Scientist: The target is an antibiotic biosynthesis monooxygenase domain protein from Cyanobacteriota: MVNTKIRVLARVVAHPGKEEKLKALLLEIVEATRKEPGCITYELLQSPAIPTEFAFVAEWESEQAWRVHLDSAHIQQAFLEGEELFASPPDIRHYVLLA

The starting design is an 89-residue minibinder: RTIEEVEQAIKDARELSGDVFNDFFRQAFVIREKIRAAEARGGGAEEEIRRLKEEVRVLKANYKATHARMRERIARLNAELRRLKAAAQ

The two are predicted to dock like this:
């Protein structure tokens, strides 16, 4: 169980017409997440070509810190509130930096 | 239990938590598609829409309760892990 930093890429897609509501929810997530132990960076992106597509790009001190984040009350509440806004389940993947 | 067994139990519980969310989302999506179809049909569908919205509400409540129990289980496993690691030093 080595404490290895990880990078997280998450793709979140809004139903058409729900972009602004989803963006507001995701920005609240950014604000809260940046205060969590082990969060190094946490950024939200939106595709300029496809405004319904958002992405999180994040770095965590460890996989454990990231797993605690996923189970946190604020993330679980956001999943419940965002359920009708997401066009598909969020696609969340984690990686170890190689280069 | 050993440290390794508890560590594996935590990993398994967190993977299950992700599976539970995906199942919830899939079920909710199906119900919301039925609601959208009923709304498009218009008059005469009000009772159906109300029933379907209640189904989503119940599904969300069940997910919230399940996730809370899983969080409690993971917390207990983490506490056990801390005790085992302290005893091994």
């Amino acid at each position: 169980m080595v404490n290895t930093k990880i990078r997280v890429l998450a793709r979140v897609v809004a139903h058409p017409g729900k972009e602004e509501k989803l963006k507001a929810l995701l920005l609240e997530i950014v604000e809260a997440t940046r205060k969590e132990p082990g969060c190094i960076t946490y950024e939200l992106l939106q595709s300029p070509a496809i405004p319904t597509e958002f992405a999180f790009v994040a770095e965590w001190e460890s996989e454990q810190a990231w797993r605690v984040h996923l189970d946190s009350a604020h993330i679980q509440q956001a999943f419940l509130e965002g359920e009708e806004l997401f066009a598909s389940p969020p696609d969340i993947r984690h990686y170890v930096l190689l280069a | 239990r050993t440290i390794e067994e508890v560590e594996q139990a935590i990993k398994d519980a967190r993977e299950l938590s992700g599976d539970v969310f995906n199942d919830f989302f899939r079920q909710a999506f199906v119900i919301r598609e039925k609601i959208r179809a009923a709304e498009a049909r218009g008059g005469g569908a009000e009772e159906e829409i109300r029933r379907l919205k209640e189904e989503v509400r119940v599904l969300k409540a069940n997910y919230k309760a399940t996730h809370a129990r899983m969080r409690e289980r993971i917390a207990r496993l983490n506490a056990e892990l801390r005790r085992l690691k302290a005893a091994a030093q």

How does it sit on the target?

Colleague: Every structure and binding outcome here is a computed prediction, with nothing measured. Two binder helices meet a largely helical patch and its neighbouring loops. On helix 1, Arg14 forms a salt bridge with target Asp71, while Phe21, Phe24 and Phe25 cover the target from Phe79 to Pro89. Binder Arg32 pairs with target Glu83 and Glu84, and binder Arg36 meets target His15. From helix 2, Lys60, Tyr63, Lys64 and His67 gather around target Gln76 and Leu80.

Scientist: Call the best design so far the template, and compare each round with it. Before I order the binder changes R14Y/R26Q, do they hurt binding?

Colleague: No, they are predicted to help, and both enter the template. Binder Tyr14 gives up the salt bridge but lies against target Gln64, Arg67, Val68 and Asp71. Position 26, previously without a lasting partner, now touches target Pro89, and nearby binder rings shift their contacts. Broader packing may be the reason, but neither change can be credited alone.

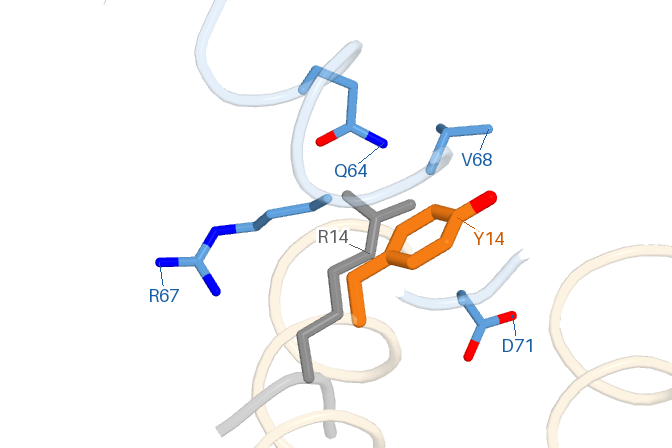
R14Y beside target Gln64, Arg67, Val68 and Asp71, with the old side chain gray, the new one orange and target residues blue. These views use one predicted model apiece and draw its polar contacts as dashes; the text follows the consensus of the predictions, so the two can differ.

Scientist: My budget only covers variants that improve binding. Does Y63L qualify?

Colleague: It doesn't; predicted binding goes down. Binder Tyr63 hydrogen-bonds to target Gln76 and rests against both it and Leu80. Leucine only grazes Leu80, and several contacts elsewhere disappear. It probably lacks the reach to span those two target residues, so tyrosine stays.

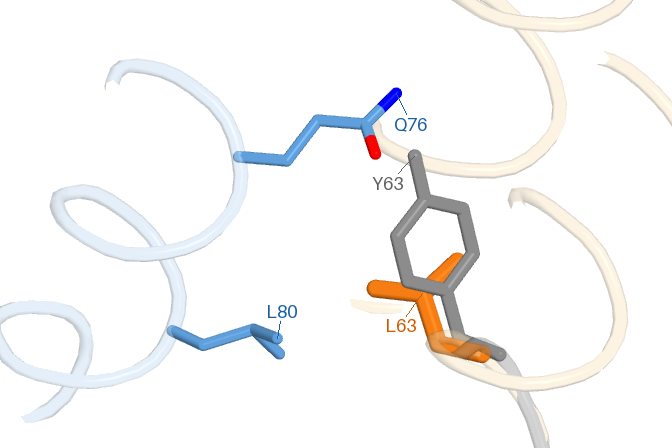
Y63L with target Gln76 and Leu80.

Scientist: True or false: F25S would boost affinity.

Colleague: False; computed affinity stays about level, and the template is unchanged. Binder Phe25 touches target Phe79, Glu83, Phe86, Pro89 and Pro90, whereas the small serine just brushes the prolines. The contacts don't explain why losing so much packing costs so little.

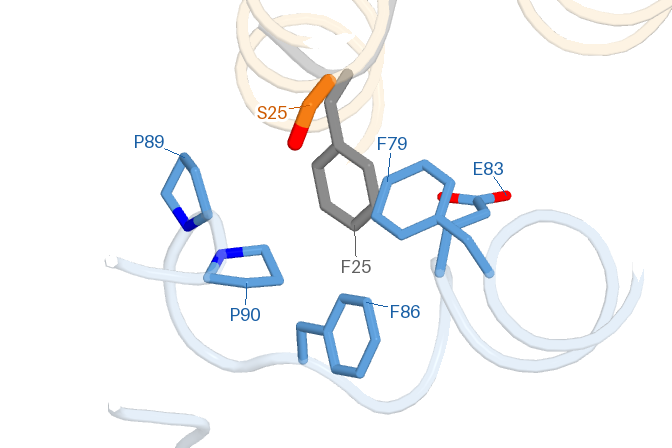
F25S with target Phe79, Glu83, Phe86, Pro89 and Pro90.

Scientist: Say whether R71N raises binding.

Colleague: It doesn't; modelled binding is flat, so the change is not kept. In the template, Arg71 on binder helix 2 makes a salt bridge with target Asp71 and a hydrogen bond to its backbone. Asparagine hardly reaches that residue. Those polar links may be worth little overall, since water competes for them.

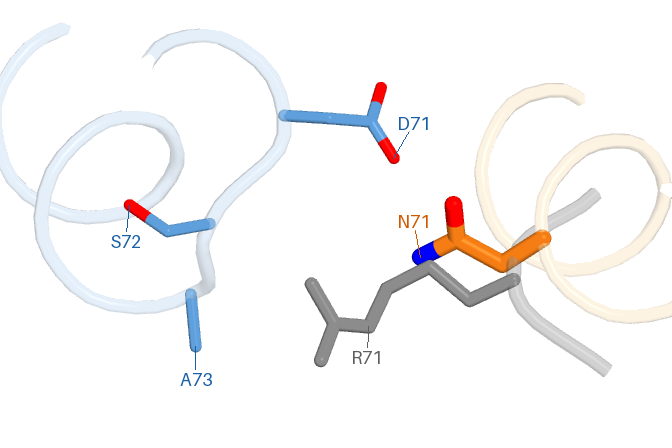
R71N with target Asp71, Ser72 and Ala73.

Scientist: Characterise the binding outcome of R71L.

Colleague: Improved binding is predicted, and Leu71 joins the template. Leucine also gives up arginine's polar links, but unlike asparagine it settles against target Asp71. That suggests close nonpolar contact serves this spot better than charge pairing. The gain comes even though binder Phe25 loses touch with target Phe79.

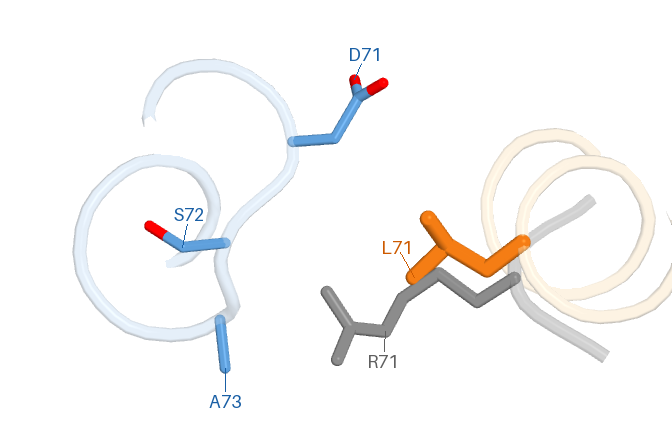
R71L with target Asp71, Ser72 and Ala73.

Scientist: Gain, loss or no change from Q26Y/R36E?

Colleague: A predicted loss, so neither is kept. Binder position 26 only skims target Pro89 here, as either glutamine or tyrosine. Binder Arg36 lies against target His15 and hydrogen-bonds to it, while glutamate scarcely makes contact. It also brings negative charge toward target Glu84. That makes R36E the likelier cause, though this round doesn't separate the two.

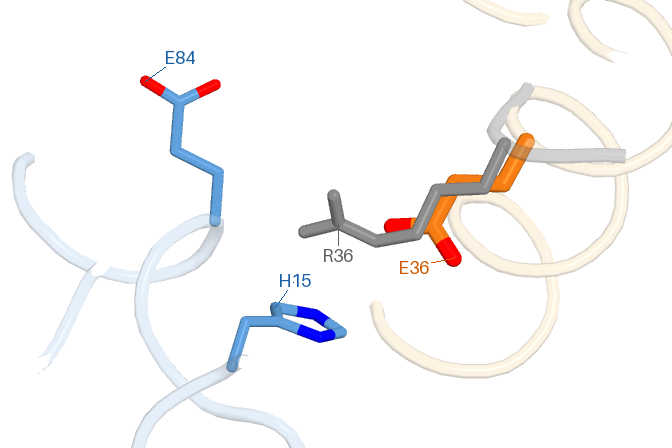
R36E with target His15 and Glu84.

Scientist: Before F24Y goes on the order sheet, does it hurt binding?

Colleague: No, it's predicted to be essentially neutral. The ring stays on target Leu80 and adds packing and a hydrogen bond with target Glu83. Meanwhile, binder Arg32 loses its salt bridge to target Glu84, and binder Arg36 and Lys60 also give up interactions. These effects may cancel, and the template keeps Phe24.

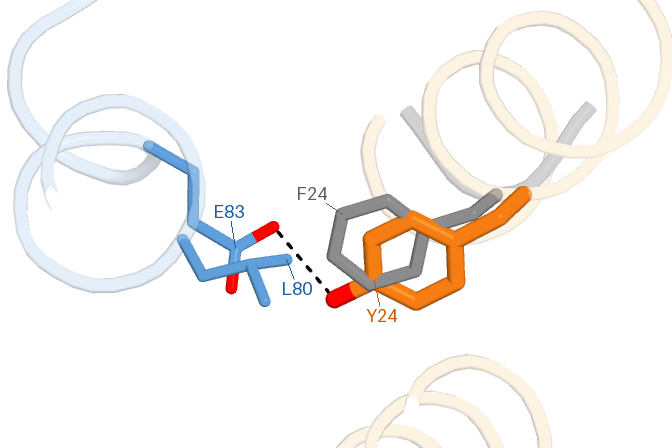
F24Y with target Leu80 and Glu83.

Scientist: True or false: F21P would raise affinity.

Colleague: False; expected affinity stays level, and Phe21 remains. Proline still touches target Phe79, as phenylalanine does. Binder Phe24, Phe25 and Ala28 pick up contacts, while binder Tyr63 loses its hydrogen bond to target Gln76. Proline usually strains a helix, so the extra packing nearby may be compensating.

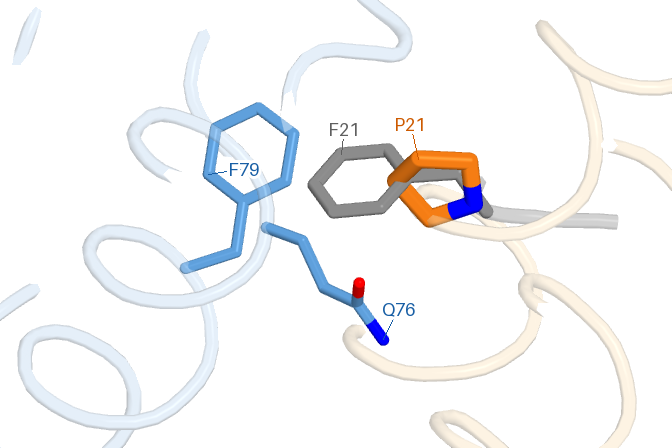
F21P with target Gln76 and Phe79.

Scientist: Tell me whether H67T raises binding.

Colleague: It doesn't; it lowers predicted binding and is dropped. His67, on binder helix 2, spans target Asp71 and Gln76 and hydrogen-bonds to the aspartate. Threonine retains only the Gln76 contact. Its short, branched side chain seems unable to bridge the pair.

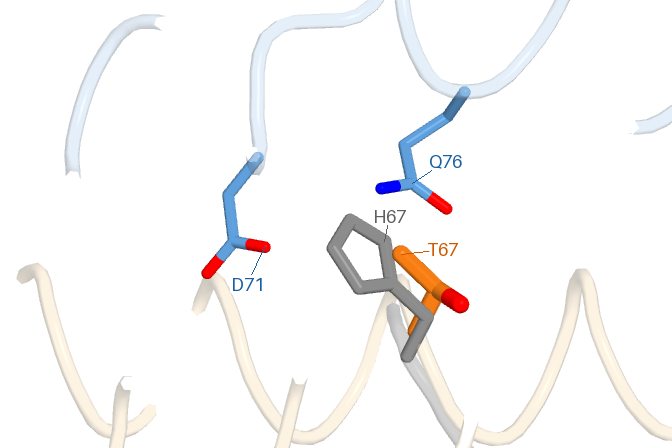
H67T with target Asp71 and Gln76.

Scientist: How would you characterise the outcome of H67F?

Colleague: Essentially unchanged binding, as modelled. Phenylalanine cannot make histidine's hydrogen bond, but it touches both target Asp71 and Gln76, and binder Phe25 regains target Phe79. Set beside threonine, this suggests that a ring covering both residues matters more than the hydrogen bond. The template keeps His67.

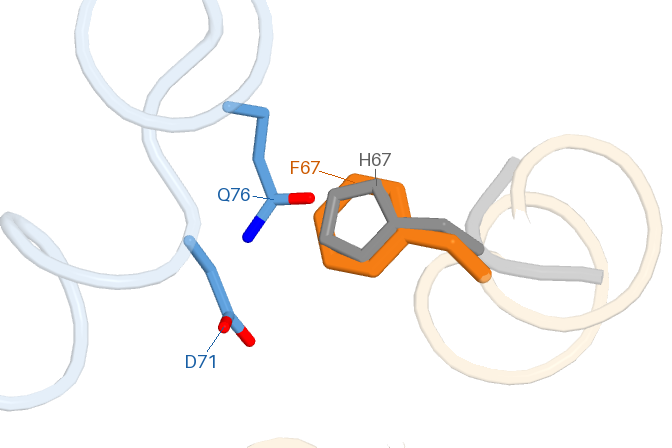
H67F with target Asp71 and Gln76.

Scientist: Gain, loss or no change from Y63T?

Colleague: A large predicted loss, so Tyr63 stays. Threonine still meets target Leu80 but loses both the packing and the hydrogen bond with target Gln76. Binder Arg36 also leaves target His15, although binder Phe21 and Phe24 gain contacts. Both leucine and threonine fall short of Gln76, while F21P loses the hydrogen bond without evident cost, so the ring's reach may be what counts.

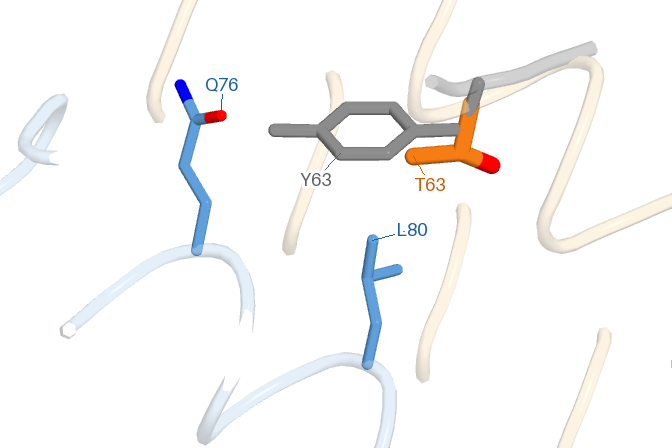
Y63T with target Gln76 and Leu80.

Scientist: Before I order R36Y, does binding suffer?

Colleague: No, the prediction is about neutral, and Arg36 stays. Tyrosine still leans on target His15, trading arginine's hydrogen bond there for one to the backbone of target Glu84. Binder Ala28 also comes against target Glu83. A positive charge therefore looks dispensable here if the side chain maintains contact.

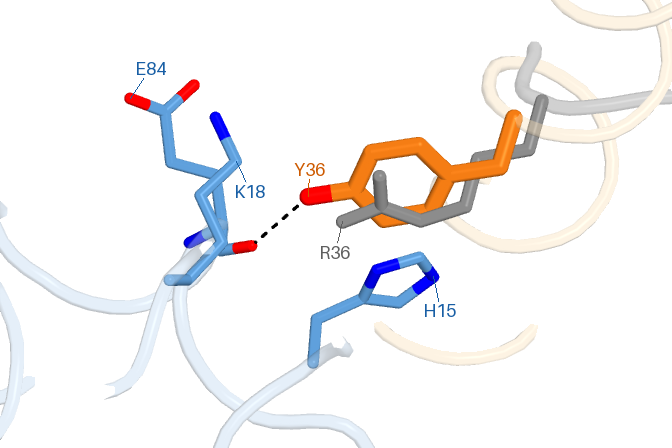
R36Y with target His15, Lys18 and Glu84.

Scientist: I can only pay for better binding. Does A79E qualify?

Colleague: It doesn't; computed binding is flat, and the template stands. Position 79 on binder helix 2 has no lasting contact with the target as either alanine or glutamate, so the added charge is probably too distant to matter.

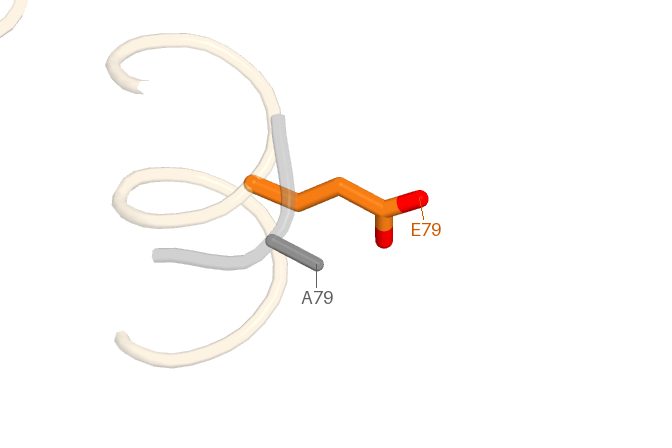
A79E on the binder, with no target residue close enough to be drawn.

Scientist: True or false: F29H/R32H would boost affinity.

Colleague: False; predicted affinity stays level, and neither is carried forward. On helix 1, Phe29 rests on target Ala87 and Ser88, whereas histidine hydrogen-bonds to the Ala87 backbone. Binder His32 loses arginine's salt bridges to target Glu83 and Glu84, but still touches both and hydrogen-bonds to Glu83. Each may be an even trade, or one may offset the other.

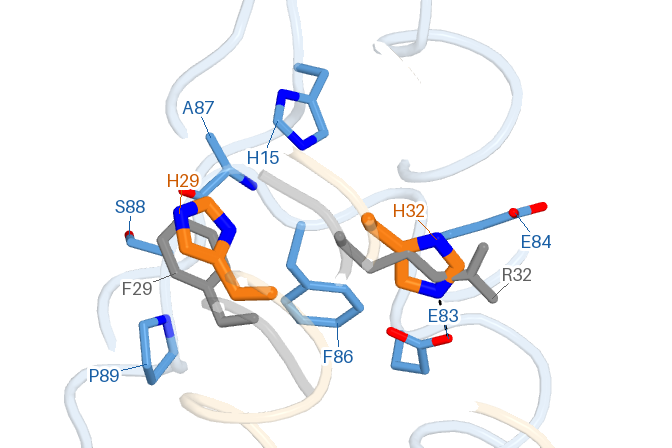
F29H/R32H with target His15, Glu83, Glu84 and Phe86 through Pro89.

Scientist: Say whether F25H raises binding.

Colleague: It does, by a large predicted margin, and His25 enters the template. Histidine keeps phenylalanine's contacts with target Glu83, Phe86 and Pro90, and exchanges Pro89 for Phe79. Binder Tyr14 also gains contact with target Gln64, and binder Phe21 with target Leu70. Since serine merely matches phenylalanine, being smaller or more polar seems insufficient. A compact polar ring may preserve packing while letting the helix seat better.

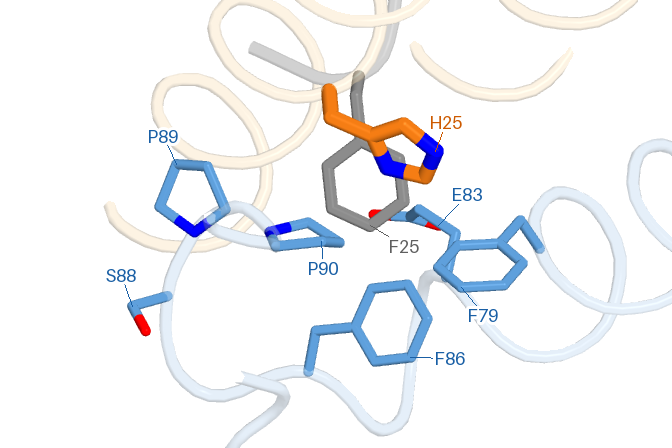
F25H with target Phe79, Glu83, Phe86, Ser88, Pro89 and Pro90.

Scientist: Characterise the binding outcome of F21A/R32K.

Colleague: Severely impaired binding is predicted, so the template stands. In it, binder Phe21 lies on target Leu70 and Phe79, and binder Arg32 pairs with target Glu83 and Glu84. The variant cannot be placed reliably on the target, so there are no new contacts to interpret. Alanine removes hydrophobic surface, and lysine keeps the charge without arginine's broad end group. Either or both could be responsible.

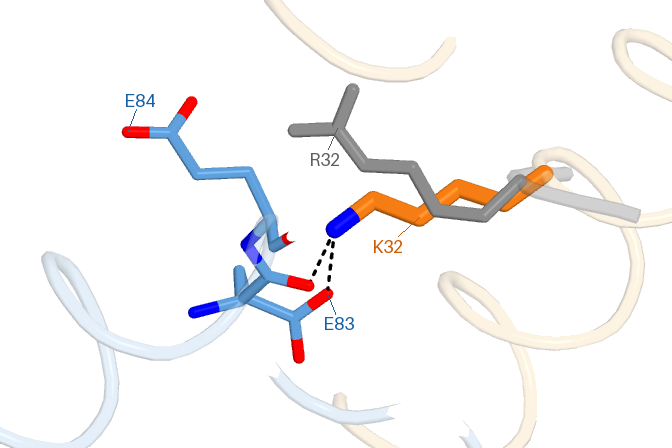
R32K with target Glu83 and Glu84.

Scientist: Which design is best overall?

Colleague: The one carrying R14Y/F25H/R26Q/R71L, which has a confidently modelled interface and is predicted to bind far better than the start: RTIEEVEQAIKDAYELSGDVFNDFHQQAFVIREKIRAAEARGGGAEEEIRRLKEEVRVLKANYKATHARMLERIARLNAELRRLKAAAQ

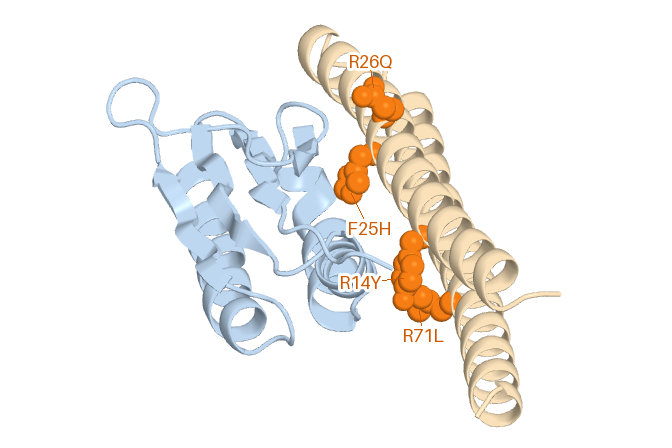
The whole final complex, with the target pale blue, the binder pale orange and the side chains that differ from the start as orange spheres.

Scientist: So what does this target want from a binder?

Colleague: The predictions favor rings that lie across several target residues. On binder helix 1, the clearest preference is histidine at 25, among target Phe79, Glu83, Phe86 and Pro90. Binder Tyr14 and Gln26 are favored as a pair, and Phe21 and Phe24 cover the target's hydrophobic Leu70, Phe79 and Leu80. Binder positions 32 and 36 suit side chains that reach the target's Glu83, Glu84 and His15. Arginine serves at both, though its charge appears replaceable.

On binder helix 2, they favor tyrosine at 63 across target Gln76 and Leu80, a ring at 67 across target Asp71 and Gln76, and leucine at 71 against target Asp71. They argue against shorter, ringless side chains at 63 and 67, and against the combinations Q26Y/R36E and F21A/R32K. Overall, well-fitted packing appears to count for more than any single hydrogen bond or salt bridge.